The target is a MarR family transcriptional regulator from Novosphingobium.

Target sequence: MGKAGRAAGRFEVVMDNPFLNFPGYLLRRAASARLAQLAQYLEPLGVGVSEASILVLIGHNPGISQAECGRMLSIQRPNLNPVIHRFINRGLLVTTKGVGRVQCLRLSEEGSALVAQIEAVFAAQEERIYAAVPEHLRDDLVPVLRALWCP

Starting nanobody, numbered sequentially along the chain: QVQLQESGGGLVQAGGSLRLSCAASGNTDNILLMGWYRQAPGKEREFVASIGDGGSTVYADSVKGRFTISRDNAKNTVYLQMNSLKPEDTAVYYCAVLQIPSSPSGSTGLYWGQGTQVTVSS

Folding the sequences together gives this model.
């Protein structure tokens, strides 16, 4: 829809975004914006979103194997291995060996302290997500998102 | 940028209580989290508690049920009510804020106060 300036003698055309009412487009844009926001919040902690998720998962599942961690987060082994080794080298993870080749992972004391900070960031972001949703829709948010994710 | 001033530390007997305060001043825009950390002699700094700008709280397991964090957004002040204090709570307590930038070119920052000593005698 265009506006006209009398001095110019012509209409200005406002650019249409035809996708603004498509749930699929809105879902992609909301996810991208929230991931960018989360990455920004994590900057001073020195971890990316994927790294933060890995540490939190290990904290909730002490003794998890590297293979289990990759499966739960859908992270391929070549992408996961360097991250785990970096965490071990930084003193954030402790490995234990059972019988055989399996390494089990748990957080060190320093890793637990970092995870507590990461969890505070996650909680604050969840608050902001809910604050952006009209109050009467908040109880429906998770059910709707789960239906769309539908494994 | 943002400046943090802790107060309320001191000496207290085991089982007692203290209330710490931390006032933020200077650039206080967009403070996402306010929180408390502590460092005992010979140990690494550890997380104690945090509170988000919407009121969500996270506590370290070692303090759950004994410590309560709260925040007055109008005063840009965070409080830590410490009850049932134990000798192992003895540490320097640091206020921290996580501040997000108001412009896309800025960086998120983690800022610290100078610390306030808490000593719990048995």
């Amino acid at each position: 829809m265009g506006k006209a300036g009398r001095a110019a003698g012509r209409f200005e055309v406002v650019m249409d975004n035809p996708f603004l009412n498509f749930p699929g487009y809105l879902l992609r844009r909301a996810a991208s914006a929230r991931l960018a926001q989360l990455a920004q919040y994590l900057e001073p902690l020195g971890v990316g979103v994927s790294e933060a998720s890995i540490l939190v998962l290990i904290g909730h599942n002490p003794g998890i194997s590297q293979a289990e961690c990759g499966r739960m987060l859908s992270i391929q082994r070549p992408n996961l291995n360097p991250v785990i080794h970096r965490f071990i080298n930084r003193g954030l993870l402790v490995t234990t060996k059972g019988v055989g080749r399996v390494q089990c992972l748990r957080l060190s004391e320093e890793g637990s302290a970092l995870v507590a900070q990461i969890e505070a960031v996650f909680a604050a972001q969840e608050e902001r997500i809910y604050a952006a949703v009209p109050e009467h829709l908040r109880d429906d948010l998770v059910p709707v998102l789960r239906a769309l994710w539908c494994p | 940028q943002v400046q943090l001033q802790e107060s309320g530390g001191g000496l207290v007997q085991a089982g007692g209580s203290l209330r710490l305060s931390c006032a933020a001043s200077g650039n206080t825009d967009n403070i996402l989290l306010m929180g408390w950390y502590r460092q005992a002699p010979g140990k690494e700094r550890e997380f104690v508690a945090s509170i988000g700008d919407g009121g969500s709280t996270v506590y370290a397991d070692s303090v759950k049920g004994r410590f309560t964090i709260s925040r007055d957004n109008a005063k840009n002040t965070v409080y830590l009510q410490m009850n049932s204090l134990k000798p192992e709570d003895t540490a320097v307590y640091y206020c921290a804020v996580l501040q997000i930038p108001s412009s896309p070119s800025g960086s998120t920052g983690l800022y610290w106060g100078q610390g306030t000593q808490v000593t719990v005698s048995s």

All structures and binding effects described here are computed predictions rather than laboratory measurements.

Scoring the binder mutations serine 50 to leucine and glycine 54 to phenylalanine, both in CDR2, suggests better binding to the target. Ser50 only grazes the target's Ala120, whereas Leu50 rests against both Gln117 and Ala120. Phe54 trades the glycine's backbone hydrogen bond to target Glu127 for packing across Glu127, Arg128 and Ala131. The added nonpolar contact probably outweighs the contacts that binder Gly55 and Ser56 lose with Glu127, although neither mutation can be credited alone. This design becomes the running best.

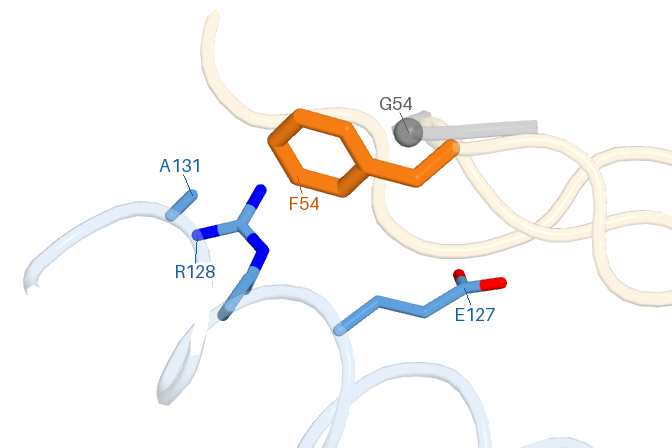
Glycine 54 to phenylalanine, with the old residue in gray, the new one in orange, and target Glu127, Arg128 and Ala131 in blue. The close-ups each come from a single predicted structure, whose polar contacts are dashed; the discussion ignores those that don't recur across predictions.

The predicted effect of phenylalanine 54 to lysine with proline 101 to histidine, judged against the running best, is a large reduction in binding. No reliable bound structure emerges. Lysine would replace an aromatic ring with a positive charge beside target Arg128, while histidine would remove a rigid CDR3 residue that lies against target Gln40. Either could be responsible, and neither is kept.

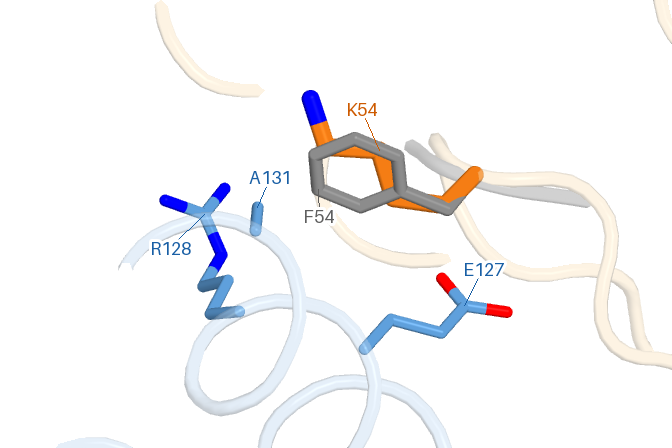
Phenylalanine 54 to lysine, with target Glu127, Arg128 and Ala131.

With threonine 108 to serine in CDR3, predicted binding goes up. Serine retains the hydrogen bond to the backbone of target Gln40, the backbone hydrogen bond to Glu43 and the contact with Pro44, giving up only the packing against Gln40. Binder Pro104 also gains a backbone hydrogen bond to Gln40. Removing the methyl group while keeping the hydroxyl may let the loop settle more comfortably against this helix. The mutation is carried forward.

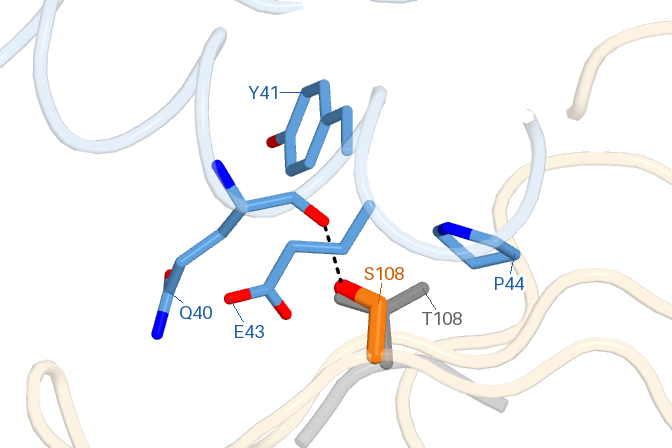
Threonine 108 to serine, with target Gln40, Tyr41, Glu43 and Pro44.

Serine 107 to aspartate in the binder is expected to lower affinity for the target sharply. Ser107, in CDR3, makes only glancing contact with target Glu43, and the mutant cannot be placed on the target with confidence. Repulsion between the two carboxylates is a plausible cause, as is a change in loop shape. Ser107 stays.

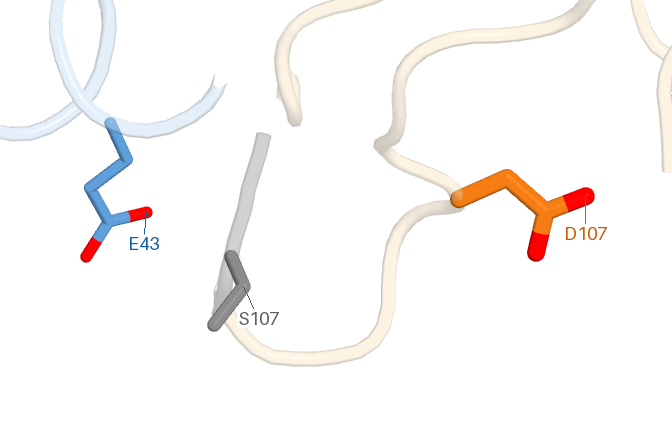
Serine 107 to aspartate, superimposed on the earlier design's pose, with target Glu43.

For asparagine 30 to tryptophan with glycine 55 to asparagine, computed binding is much lower. Asn30 in CDR1 has no consistent partner at this stage, and Gly55 in CDR2 merely brushes target Glu127. These contacts explain little, and the design yields no dependable pose. Tryptophan may be too bulky, or the CDR2 turn may need the backbone freedom of glycine. Both mutations are dropped.

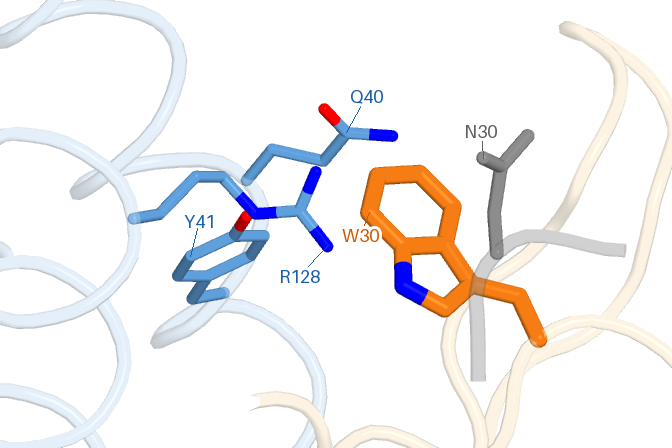
Asparagine 30 to tryptophan, with target Gln40, Tyr41 and Arg128.

Scoring leucine 32 to valine together with leucine 33 to arginine suggests far poorer binding. In the running best, these CDR1 leucines cover a largely nonpolar surface, with Leu32 against target Tyr41, Ala124 and Arg128, and Leu33 against Ala120. The mutant's binding mode is uncertain. Valine may be too short to span the same residues, and arginine would bring a charge onto a patch poorly suited to it. Both leucines are retained.

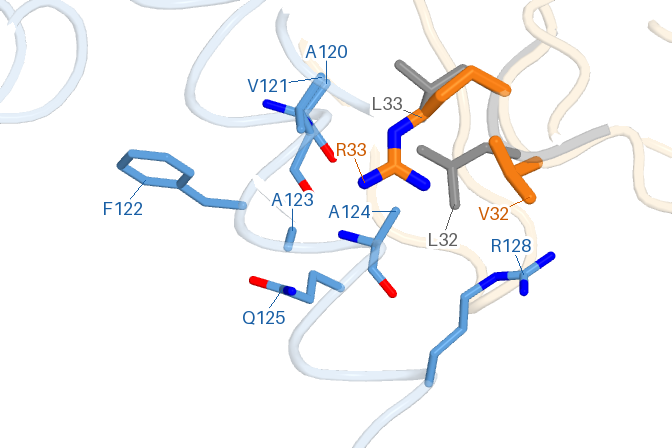
Leucine 32 to valine and leucine 33 to arginine, superimposed on the earlier design's pose, with target Ala120 through Gln125 and Arg128.

The modelled effect of serine 108 to alanine with leucine 110 to glutamate is a large reduction in binding, and no reliable complex is obtained. Binder Ser108 hydrogen-bonds to the backbone of target Gln40 and also contacts Glu43 and Pro44, while Leu110 lies at the edge of Pro44. Alanine removes a hydroxyl, and glutamate puts a charge near the nonpolar proline ring, so either could unsettle CDR3. The running best is unchanged.

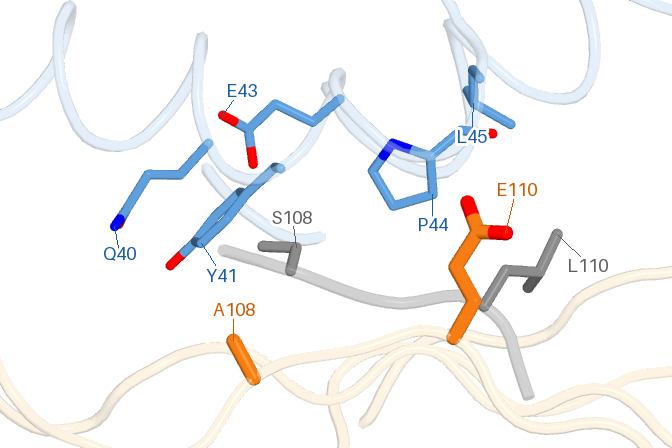
Serine 108 to alanine and leucine 110 to glutamate, superimposed on the earlier design's pose, with target Gln40, Tyr41, Glu43, Pro44 and Leu45.

With phenylalanine 54 to tyrosine and serine 102 to arginine, predicted binding goes up. Tyr54 covers target Glu127, Arg128 and Ala131 as phenylalanine does, and its hydroxyl may suit the charged surroundings. Position 102 in CDR3 makes no lasting contact with the target as either residue. Elsewhere, binder Asn30 gains a hydrogen bond to Arg128. The contacts do not show which mutation brings the improvement, and both enter the running best.

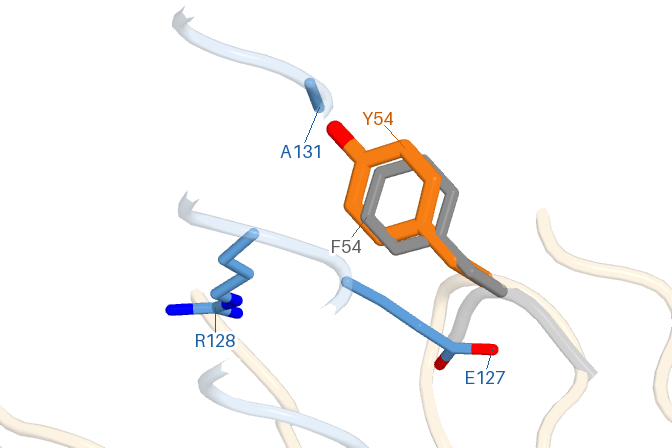
Phenylalanine 54 to tyrosine, with target Glu127, Arg128 and Ala131.

Serine 107 to proline in the binder is expected to lower affinity. The light contact with target Glu43 disappears, along with the hydrogen bond from neighboring Ser108 to target Gln40. Binder Leu32 and Phe47 lose contact with target Arg128 and Gln117, respectively, while framework Tyr37 and Glu44 reach target Ala113 and Glu109. Such widespread changes suggest that proline's constrained backbone reshapes the loop and shifts the whole nanobody. The mutation is not kept.

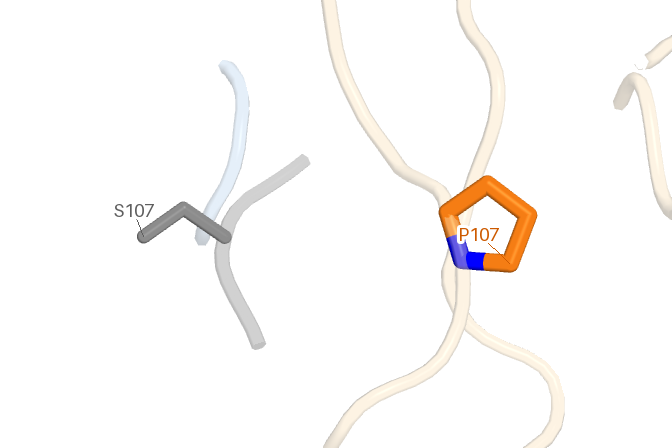
Serine 107 to proline, with the earlier binder superimposed on the new pose and no target residue close enough to draw.

For valine 58 to arginine with glycine 109 to isoleucine, modelled binding is much lower. Val58 in CDR2 sits on target Ala116 and Ala120, whereas Arg58 leaves Ala116 and lies against Glu119 and Ala120, with no salt bridge evident. Ile109 in CDR3 only skims target Pro44, as glycine does, and binder Asn30 loses its hydrogen bond to target Arg128. A compact side chain may fit the two alanines better, but isoleucine could also strain CDR3. Neither mutation is carried forward.

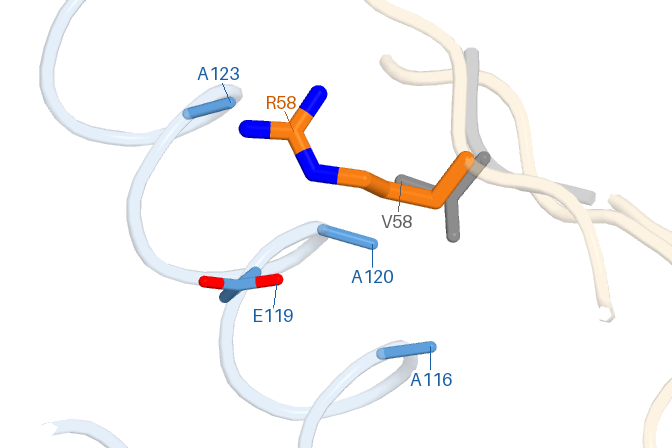
Valine 58 to arginine, with target Ala116, Glu119, Ala120 and Ala123.

Scoring serine 107 to glycine suggests far poorer binding. Gly107 loses the faint contact with target Glu43, binder Ser108 lets go of Gln40 and Pro44, and binder Phe47 leaves Gln117. New packing by binder Ser56 and Leu98, against target Glu127 and Leu45 respectively, does not compensate. Since aspartate, proline and glycine all fare worse, Ser107 probably supports the loop shape that positions Ser108, despite hardly meeting the target itself. It is retained.

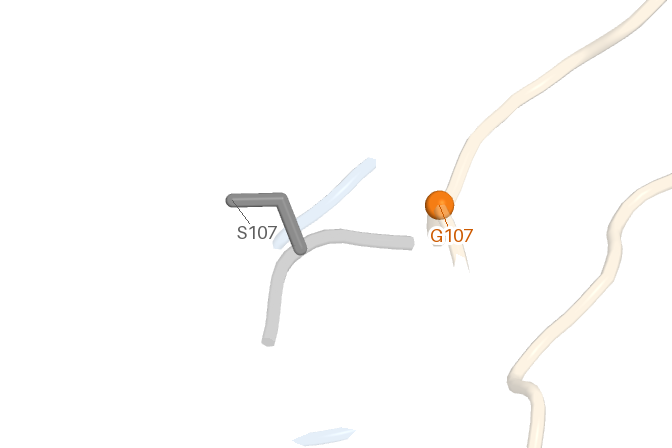
Serine 107 to glycine, with the earlier binder superimposed on the new pose and no target residue close enough to draw.

The predicted effect of tyrosine 54 to arginine with glycine 55 to serine is a reduction in binding. Arg54 still lies across target Glu127, Arg128 and Ala131, but brings its positive charge close to that of Arg128. Ser55, like glycine, only brushes Glu127. Binder Leu32, Phe47 and Ser108 lose contacts, while Tyr37, Ser56 and Ile100 gain others. Charge repulsion would fit both this design and the one with Lys54, although each carries a second mutation. The running best stands.

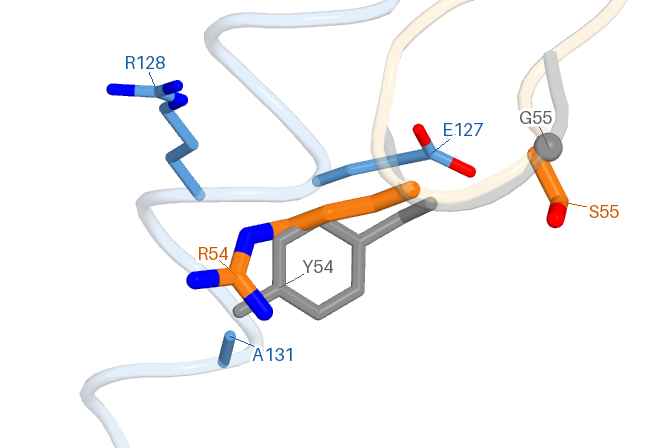
Tyrosine 54 to arginine and glycine 55 to serine, with target Glu127, Arg128 and Ala131.

With serine 108 to glycine, computed binding goes down. Ser108 hydrogen-bonds to the backbone of target Gln40 and rests against Gln40 and Pro44, and glycine keeps none of these contacts. Binder Asn30 and Leu32 also lose target Arg128, and Phe47 loses Gln117. Binder Tyr37 and Gly55 gain hydrogen bonds, but framework Glu44 approaches the like charge of target Glu109. The result supports an anchoring role for the hydroxyl at position 108, though added flexibility may contribute to the loss. Ser108 stays.

{FIG13 is placed below}

Leucine 32 to arginine with serine 56 to threonine is expected to lower affinity sharply.
END

Correction of order: the complete sequence of the remaining designs follows the tyrosine 54 design, with the leucine 32 and serine 56 pair coming before serine 108 to glycine. In the running best, Leu32 contacts target Tyr41, Ala124 and Arg128, and Ser56 hydrogen-bonds to target Glu127 through backbone and side chain. The double mutant has no trustworthy pose. Arg32 may repel Arg128, or threonine's methyl group may disturb the bonds to Glu127. Neither is kept.

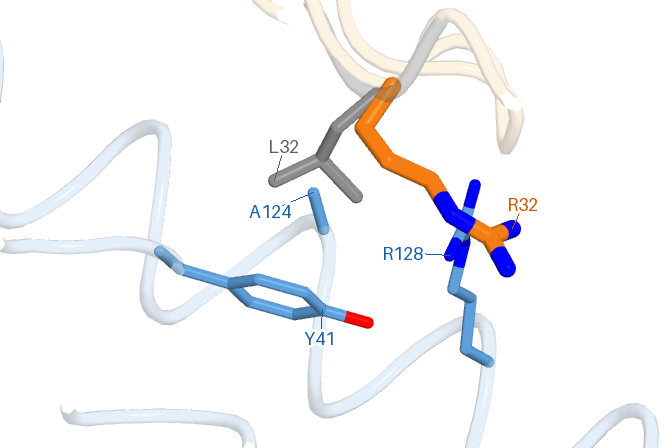
Leucine 32 to arginine, superimposed on the earlier design's pose, with target Tyr41, Ala124 and Arg128.

Serine 108 to glycine, which follows that design, lowers predicted binding as described above and leaves the running best unchanged.

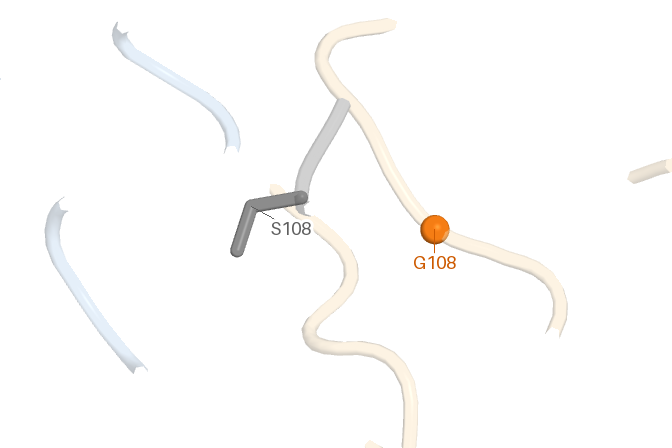
Serine 108 to glycine, with the earlier binder superimposed on the new pose and no target residue close enough to draw.

For isoleucine 100 to valine in CDR3, predicted binding is higher. Valine keeps the contact with target Tyr41, and binder Ser103 gains a backbone hydrogen bond to target Gln40. The smaller side chain may let the loop approach more closely. This design becomes the running best.

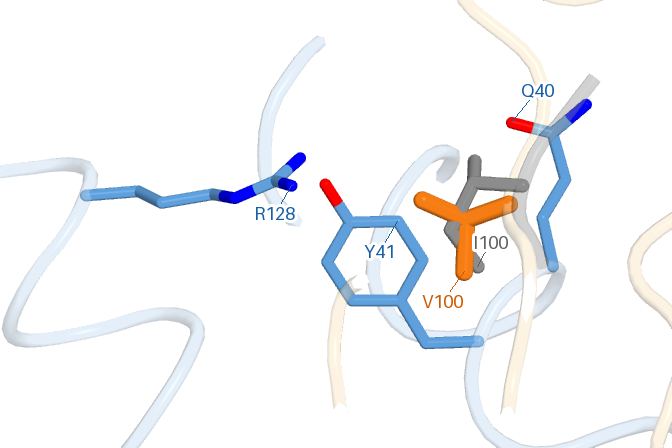
Isoleucine 100 to valine, with target Gln40, Tyr41 and Arg128.

Scoring serine 103 to asparagine suggests essentially unchanged binding. Both residues hydrogen-bond to target Gln40 through the backbone, which probably explains why the exchange matters little. Ser103 is retained.

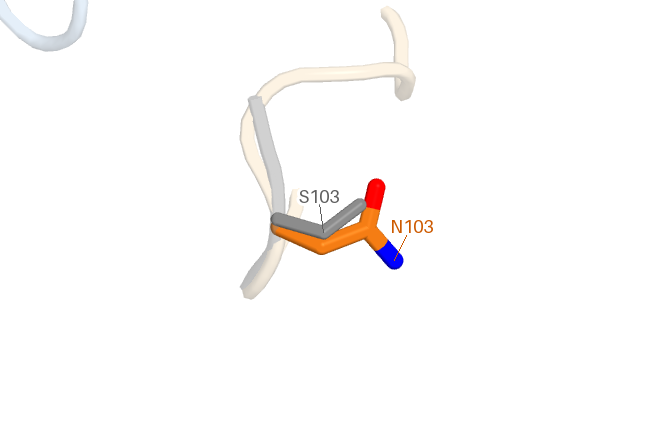
Serine 103 to asparagine, with no target residue close enough to draw.

The best design overall carries Leu50, Tyr54, Val100, Arg102 and Ser108, and is predicted to bind far better than the starting nanobody.

Final sequence: QVQLQESGGGLVQAGGSLRLSCAASGNTDNILLMGWYRQAPGKEREFVALIGDYGSTVYADSVKGRFTISRDNAKNTVYLQMNSLKPEDTAVYYCAVLQVPRSPSGSSGLYWGQGTQVTVSS

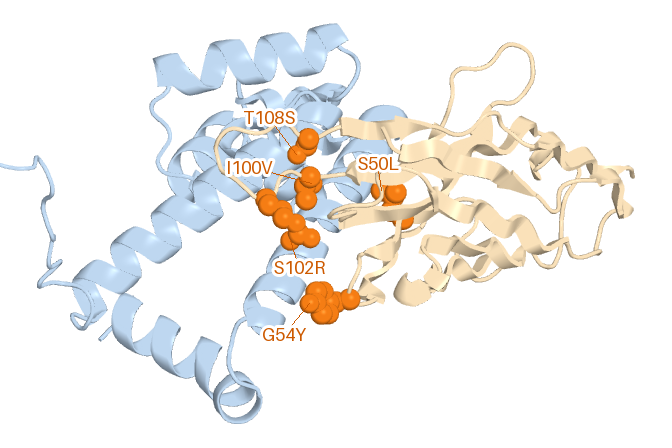
The final complex, with the target in pale blue, the binder in pale orange, and side chains that differ from the start as orange spheres.

The predictions favor nonpolar binder side chains, Leu32, Leu33, Phe47, Leu50 and Val58, along the target's alanine-rich surface from Ala116 to Ala124, with framework Tyr37 hydrogen-bonding to Gln117. Around target Glu127 and Arg128, they favor an aromatic ring at binder position 54, supported by hydrogen bonds from Asn30 and Ser56 and a salt bridge from Asp53. Against target Gln40, Tyr41 and Pro44, they favor compact CDR3 residues, with valine at 100 and serine at 107 and 108, in a loop whose backbone bonds to Gln40. They disfavor aspartate, proline or glycine at 107 and loss of the hydroxyl at 108. Positive charges at binder positions 32, 33, 54 and 58 also appear best avoided, although that evidence comes entirely from paired mutations.